Biochemist: This site on an OsmC family protein from a Gemmatimonadota bacterium mixes long, charged side chains with hydrophobic ones. How does a binder cover the greasy parts without stranding the charges? The pair in question is a 94-residue minibinder and its target.

Target: MPEGVPSPHAIEVVWEGERRYRGGREGGATLLLDGDGGAGPSPVDGLLVSLAACSAIDVVEILEKRRTPATDLSVQVEFSRAPSPPRRLTDVRLRFRVHTASERQHVERAIELSLEKYCSVSSSLAPDVRTSWEVEIEAASENGSDGR

Starting binder: GKLSLEEAKEIMKEAFREFKASGSKNPDDFQDLLMEKLGVDADEAMDYMMDLADLAEDADPDEVYKNYNPDDFDFLLNSPLAPFWYGIFYLLNQ

Predicted structure:
Amino acid sequence: MPEGVPSPHAIEVVWEGERRYRGGREGGATLLLDGDGGAGPSPVDGLLVSLAACSAIDVVEILEKRRTPATDLSVQVEFSRAPSPPRRLTDVRLRFRVHTASERQHVERAIELSLEKYCSVSSSLAPDVRTSWEVEIEAASENGSDGR
Amino acid sequence: GKLSLEEAKEIMKEAFREFKASGSKNPDDFQDLLMEKLGVDADEAMDYMMDLADLAEDADPDEVYKNYNPDDFDFLLNSPLAPFWYGIFYLLNQ
């Protein structure tokens, strides 16, 4: 394992009562997590949201560079957890829906590269968490890019 | 593309040197230079960048960064698709 480089930023998480925790960088935006899922997503849900968002960022950027930008994108995440404590994630499946003029092979390659190599959240998961994905590609309704 | 990555390497280095000399902070300007100098479209340019990122994946960071001031280029490495830029820095030290 290569030696890590310390981040110049730290995250603070503040307990706000019950199962509610607010966290973020000092002076920055915050998110609210709720162990009960009422006032905000649970911590496990937050991890899954972060995984999907991190990979989606890569896909959007790759499609922009290919000059076939996404005009809409969403990711549904299905997952499984071990039945015994600490009930860790065992399987995660990301179902992408992308509106783009890009060819299927380019979209699939972007997702593959992100989840296997580029996405730091995905690469930080335990290696025995099984991740998989699928994609539905829809035509872009109004392509806002000039298609250079 | 028409050129292999090995054949394209010197051209990609020149594209980055022009990008750096321009003072631009916009990665799209680099992609435009790459497309122009290699004579390729955006899909082909992306293929070169992805191949380069793959080649550099296991490169020693001490070698990748040995001749560059990170303060000048951290904006690229802290942005999405940082592996592309890691690949470029790897290439520049070949």

Structural biologist: The starting model sets binder carboxylates against the target's Lys65, Arg66, Arg67, Arg109 and Lys117, and nonpolar side chains against its Ile62, Leu113 and Tyr118. All structures and binding outcomes here are computed, with no measurements behind them.

Biochemist: Each step edits the incumbent, the best binder so far. Is Leu81Ile expected to increase affinity?

Structural biologist: No, a large decrease is expected. Leu81, in a binder loop, rests against the target's Asp58, Glu61, Ile62 and Tyr118. Isoleucine branches nearer the backbone, which may fit poorly in this particular background. No reliable pose emerges.

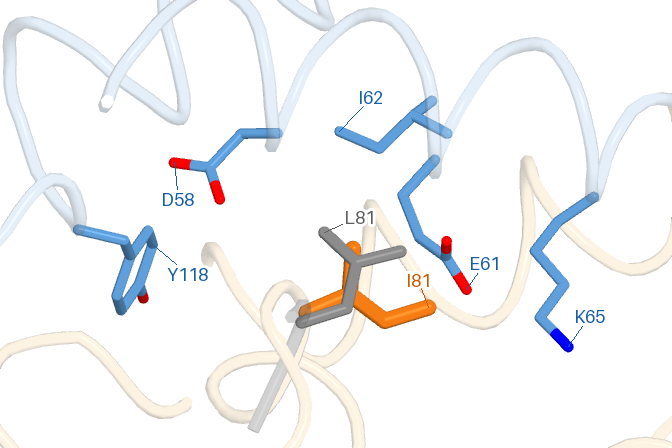
Leu81Ile near target Asp58, Glu61, Ile62 and Tyr118, with the old side chain gray, the new one orange and target residues blue. Only one of the repeated predictions is pictured each time, with dashes for its possible hydrogen bonds; a bond that most other predictions lack is treated as absent in the text.

Biochemist: Following Asp47Thr, how does the binder compare with the incumbent?

Structural biologist: It is predicted to bind far worse. Asp47, on binder helix 3, forms a salt bridge with target Arg66. Neutral threonine cannot replace that pairing, which may explain why the placement becomes uncertain.

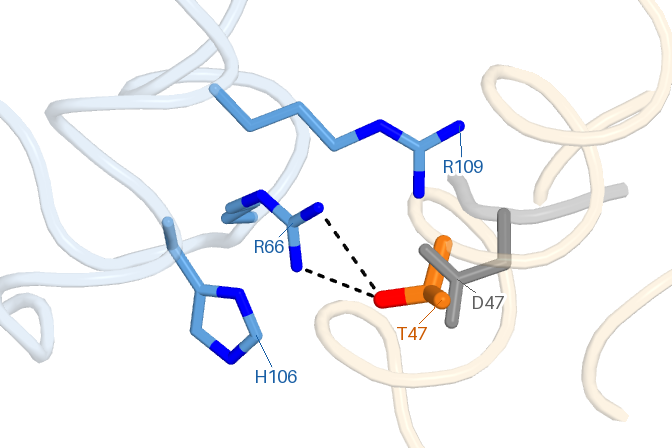
Asp47Thr with target Arg66, His106 and Arg109.

Biochemist: Does Asp43Lys hurt binding?

Structural biologist: Yes, badly, by prediction. Asp43, a turn earlier, holds target Arg66 through a salt bridge and a backbone hydrogen bond. Lysine presumably turns attraction into repulsion, and no dependable complex appears.

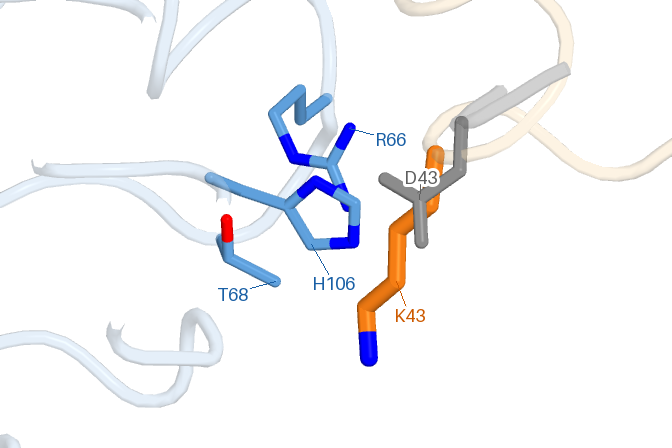
Asp43Lys with target Arg66, Thr68 and His106.

Biochemist: Is the Leu81His variant a stronger binder?

Structural biologist: No, it is modelled as much weaker, without a settled pose. A flat, polar ring probably substitutes poorly for aliphatic packing against target Ile62 and Tyr118.

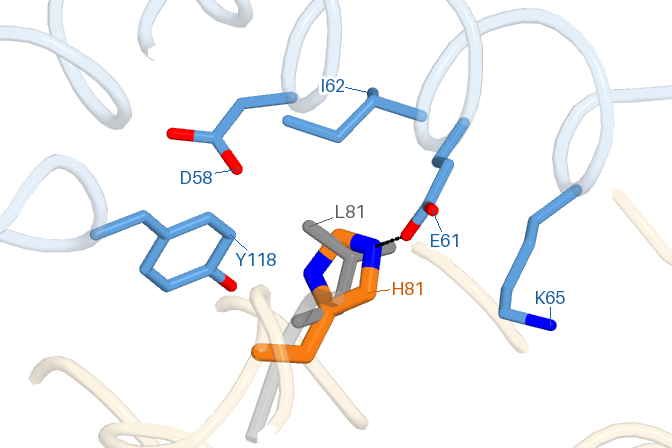
Leu81His with target Asp58, Glu61, Ile62 and Tyr118.

Biochemist: Should Phe84Tyr raise affinity?

Structural biologist: No, a decrease is expected. Phe84, on binder helix 5, lies against target Tyr118. The added hydroxyl might be costly to bury, but the pose is too uncertain to tell.

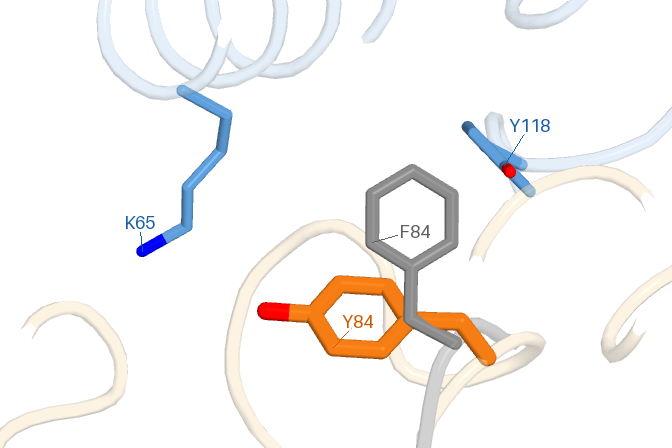
Phe84Tyr with target Lys65 and Tyr118.

Biochemist: How does Asp32Glu/Met46Gln compare?

Structural biologist: Its computed binding is worse. Asp32, on binder helix 2, pairs with target Arg67, while Met46, on helix 3, covers target Ile62, Lys65 and Arg66. One edit lengthens an acid and the other makes a packing residue polar. Either could unsettle the complex.

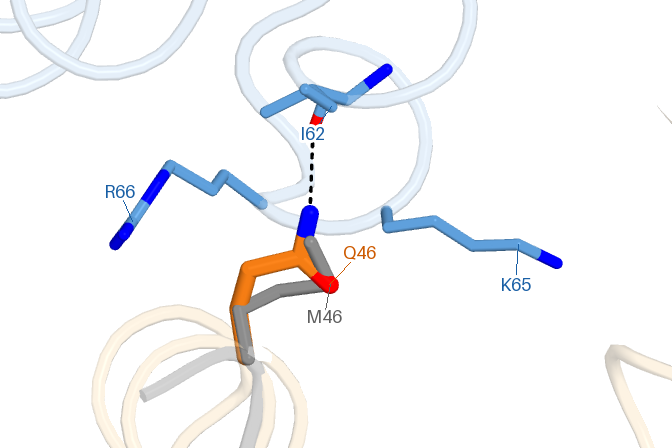
Met46Gln with target Ile62, Lys65 and Arg66.

Biochemist: Is Ala42Asp harmful?

Structural biologist: Yes, the predicted harm is large. Ala42, on binder helix 3, tucks against target Arg66 and Arg67. An acid looks attractive there, yet no convincing pose results. Perhaps there is too little room for a hydrated carboxylate.

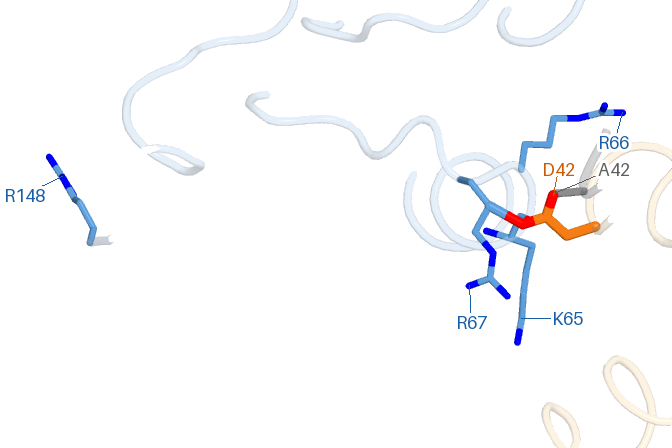
Ala42Asp with target Lys65, Arg66 and Arg67.

Biochemist: Does Met46Glu/Phe84Thr make a stronger binder?

Structural biologist: No, a far weaker one in the model, with no secure placement. Glutamate brings charge to where methionine meets target Ile62, and threonine removes the ring against target Tyr118. Their effects cannot be separated.

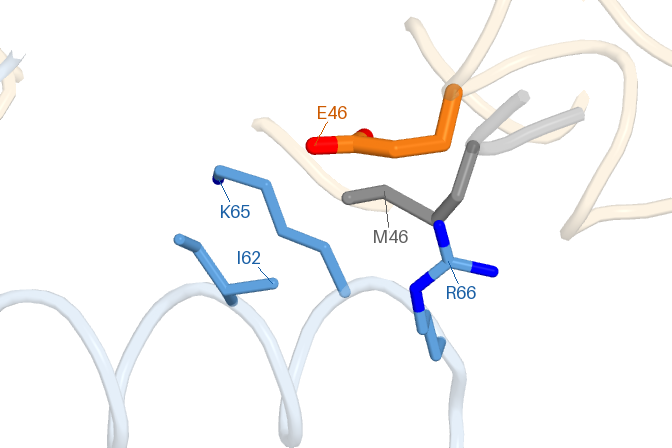
Met46Glu with target Ile62, Lys65 and Arg66.

Biochemist: Is Met50Arg/Leu81Pro expected to increase affinity?

Structural biologist: No, a steep drop is expected, and the pose is unresolved. Met50, on binder helix 3, touches target Ile62, Arg109 and Leu113. Arginine adds charge there, while proline shortens the loop's packing side chain and constrains its backbone. Either could be responsible.

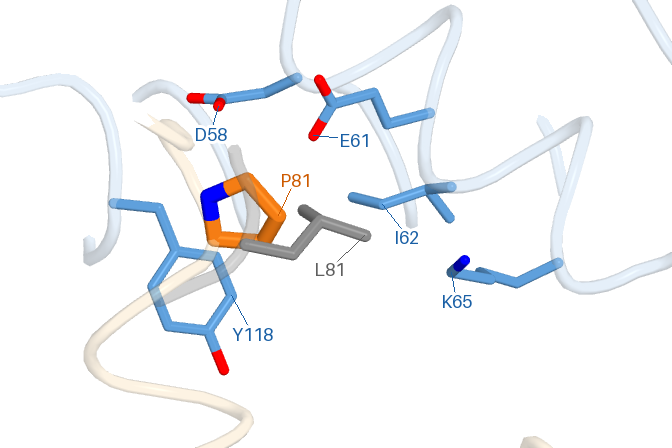
Leu81Pro with target Asp58, Glu61, Ile62 and Tyr118.

Biochemist: Where does Gln31Thr/Met46Ile stand against the incumbent?

Structural biologist: Far below it in predicted binding, with no trustworthy pose. Gln31, on binder helix 2, leans on target Lys65 and hydrogen-bonds to its backbone. Threonine may fall short, and isoleucine lacks methionine's flexible reach toward target Ile62. Neither edit is isolated.

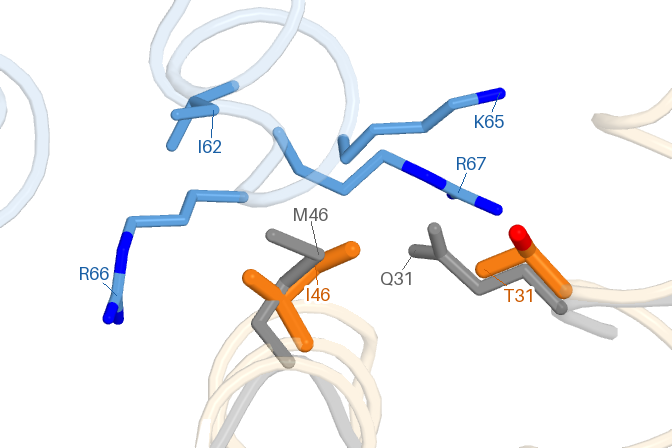
Gln31Thr/Met46Ile with target Ile62, Lys65, Arg66 and Arg67.

Biochemist: Does Asp47Glu hurt?

Structural biologist: Yes, modelled binding suffers severely, and the docking is uncertain. The charge survives, so alongside the threonine result, this suggests that pairing with target Arg66 depends on aspartate's length too.

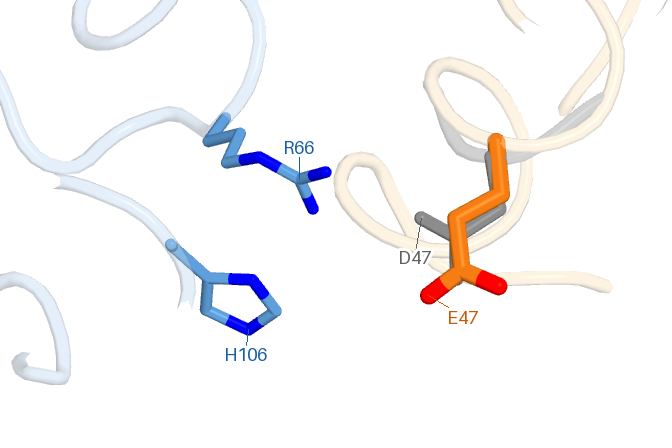
Asp47Glu laid onto the earlier design's pose, with target Arg66 and His106.

Biochemist: Is Met50Arg alone stronger than the incumbent?

Structural biologist: No, it is computed to be much weaker, so this edit is damaging even without the proline. No firm pose emerges, but charge plausibly suits neither hydrophobic target Ile62 and Leu113 nor positive Arg109.

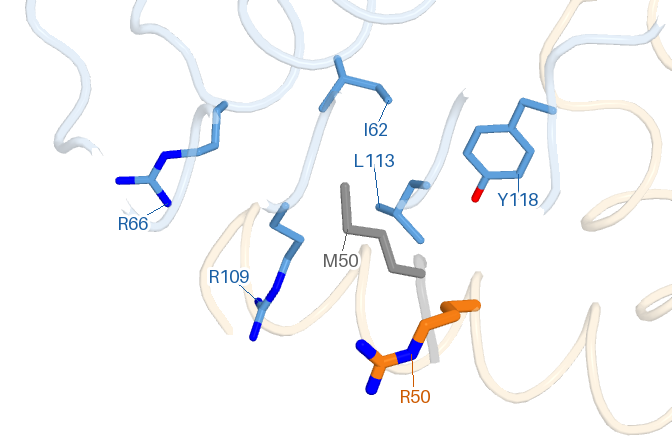
Met50Arg with target Ile62, Arg109 and Leu113.

Biochemist: Should Asp54Glu/Leu81Phe improve affinity?

Structural biologist: No, a large loss is expected, with no credible complex. Asp54, on binder helix 3, bridges target Arg109 and Lys117. A longer acid could misalign those pairings, or phenylalanine could crowd target Ile62 and Tyr118.

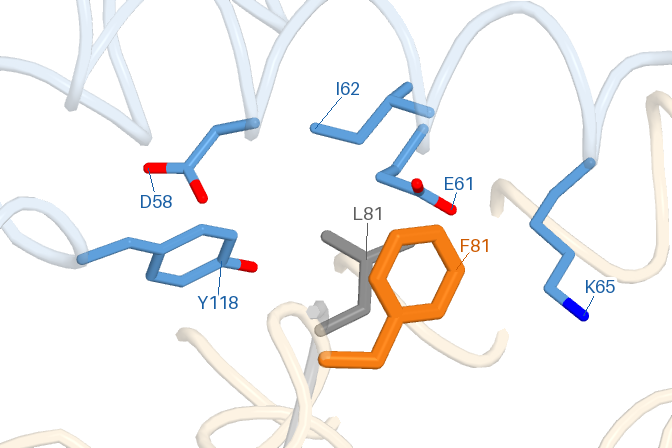
Leu81Phe with target Asp58, Glu61, Ile62 and Tyr118.

Biochemist: Following Ser79Arg, how does the binder compare?

Structural biologist: It is predicted to bind better and becomes the incumbent. Neither serine nor arginine at this loop position touches the target consistently, although binder Trp85 now meets target Lys65. The effect may be indirect; the contacts do not establish its cause.

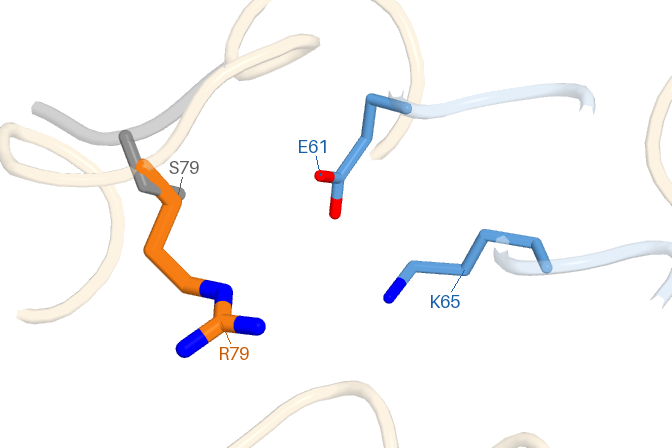
Ser79Arg with target Glu61 and Lys65.

Biochemist: With Arg79 carried forward, does Met50Phe/Pro70Glu hurt binding?

Structural biologist: Yes, heavily, in the prediction, leaving no reliable pose. A rigid ring may fit target Ile62 and Leu113 less well than methionine. Binder Pro70 has no persistent target contact, but replacing it could loosen its loop, so the cause stays open.

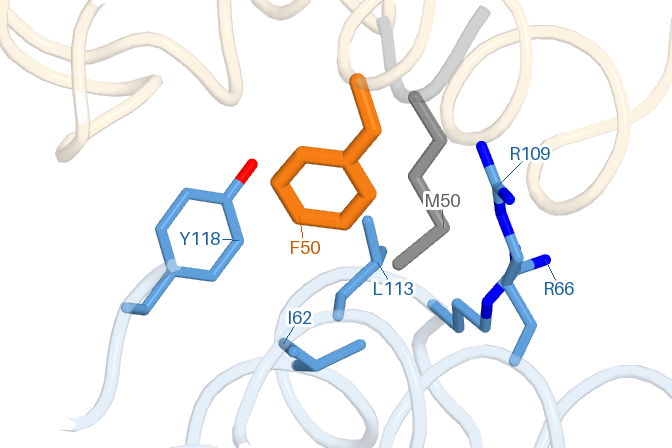
Met50Phe with target Ile62, Arg109 and Leu113.

Biochemist: Is Leu81Ile stronger than this incumbent?

Structural biologist: Yes, it is modelled as stronger, and it is kept. In the incumbent, Leu81 touches target Asp58, Glu61 and Ile62; isoleucine also reaches Tyr118. Binder Met46 regains target Ile62, while binder Met50 loses target Arg109 and binder Asp54 loses target Lys117. The same edit fares far worse with Ser79, so Arg79 may change how the loop seats it.

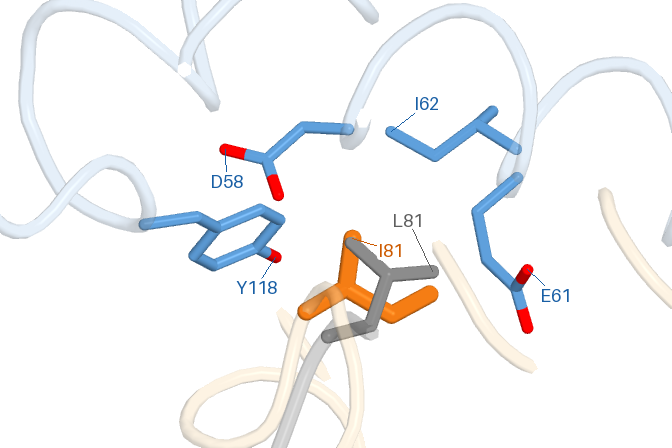
Leu81Ile with target Asp58, Glu61, Ile62 and Tyr118.

Biochemist: On top of Arg79 and Ile81, is Pro27Asp/Leu34Val expected to increase affinity?

Structural biologist: Yes, an increase is expected, and both edits stay. Neither original residue, on binder helix 2, steadily contacts the target. Asp27 forms a salt bridge with target Lys65, despite lying near like-charged target Glu61; Val34 makes no lasting contact. The bridge is a plausible cause, but the edits arrive together.

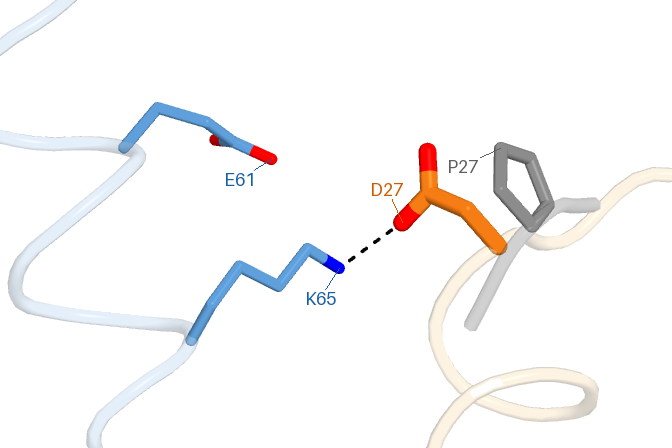
Pro27Asp with target Glu61 and Lys65.

Biochemist: Which design is best overall?

Structural biologist: The one carrying Pro27Asp/Leu34Val/Ser79Arg/Leu81Ile. It has a confidently modelled interface and far better predicted binding than the start.

Final binder: GKLSLEEAKEIMKEAFREFKASGSKNDDDFQDLVMEKLGVDADEAMDYMMDLADLAEDADPDEVYKNYNPDDFDFLLNRPIAPFWYGIFYLLNQ

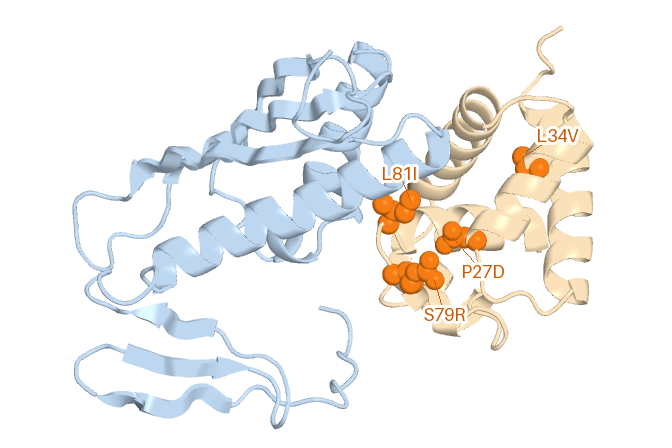
The final complex, with the target pale blue, the binder pale orange and side chains that differ from the start as orange spheres.

Biochemist: What does this target want from a binder?

Structural biologist: The predictions favor short acids facing its positive charges: binder Asp43 and Asp47 at target Arg66 above all. The final model also pairs binder Asp27 and Asp28 with target Lys65, Asp32 with target Arg67, Asp54 with target Arg109, and the longer Glu57 with target Lys117. Binder Gln31 hydrogen-bonds to the target backbone.

For packing, they favor small Ala42, flexible Met46 and Met50, and Phe84 against target Tyr118. Binder position 81 suits a branched aliphatic side chain, with isoleucine preferred only alongside Arg79. They argue against reversing the charge at binder position 43, neutralizing or lengthening the acid at 47, adding charge at 42 or 50, and placing polar rings at 81 or 84.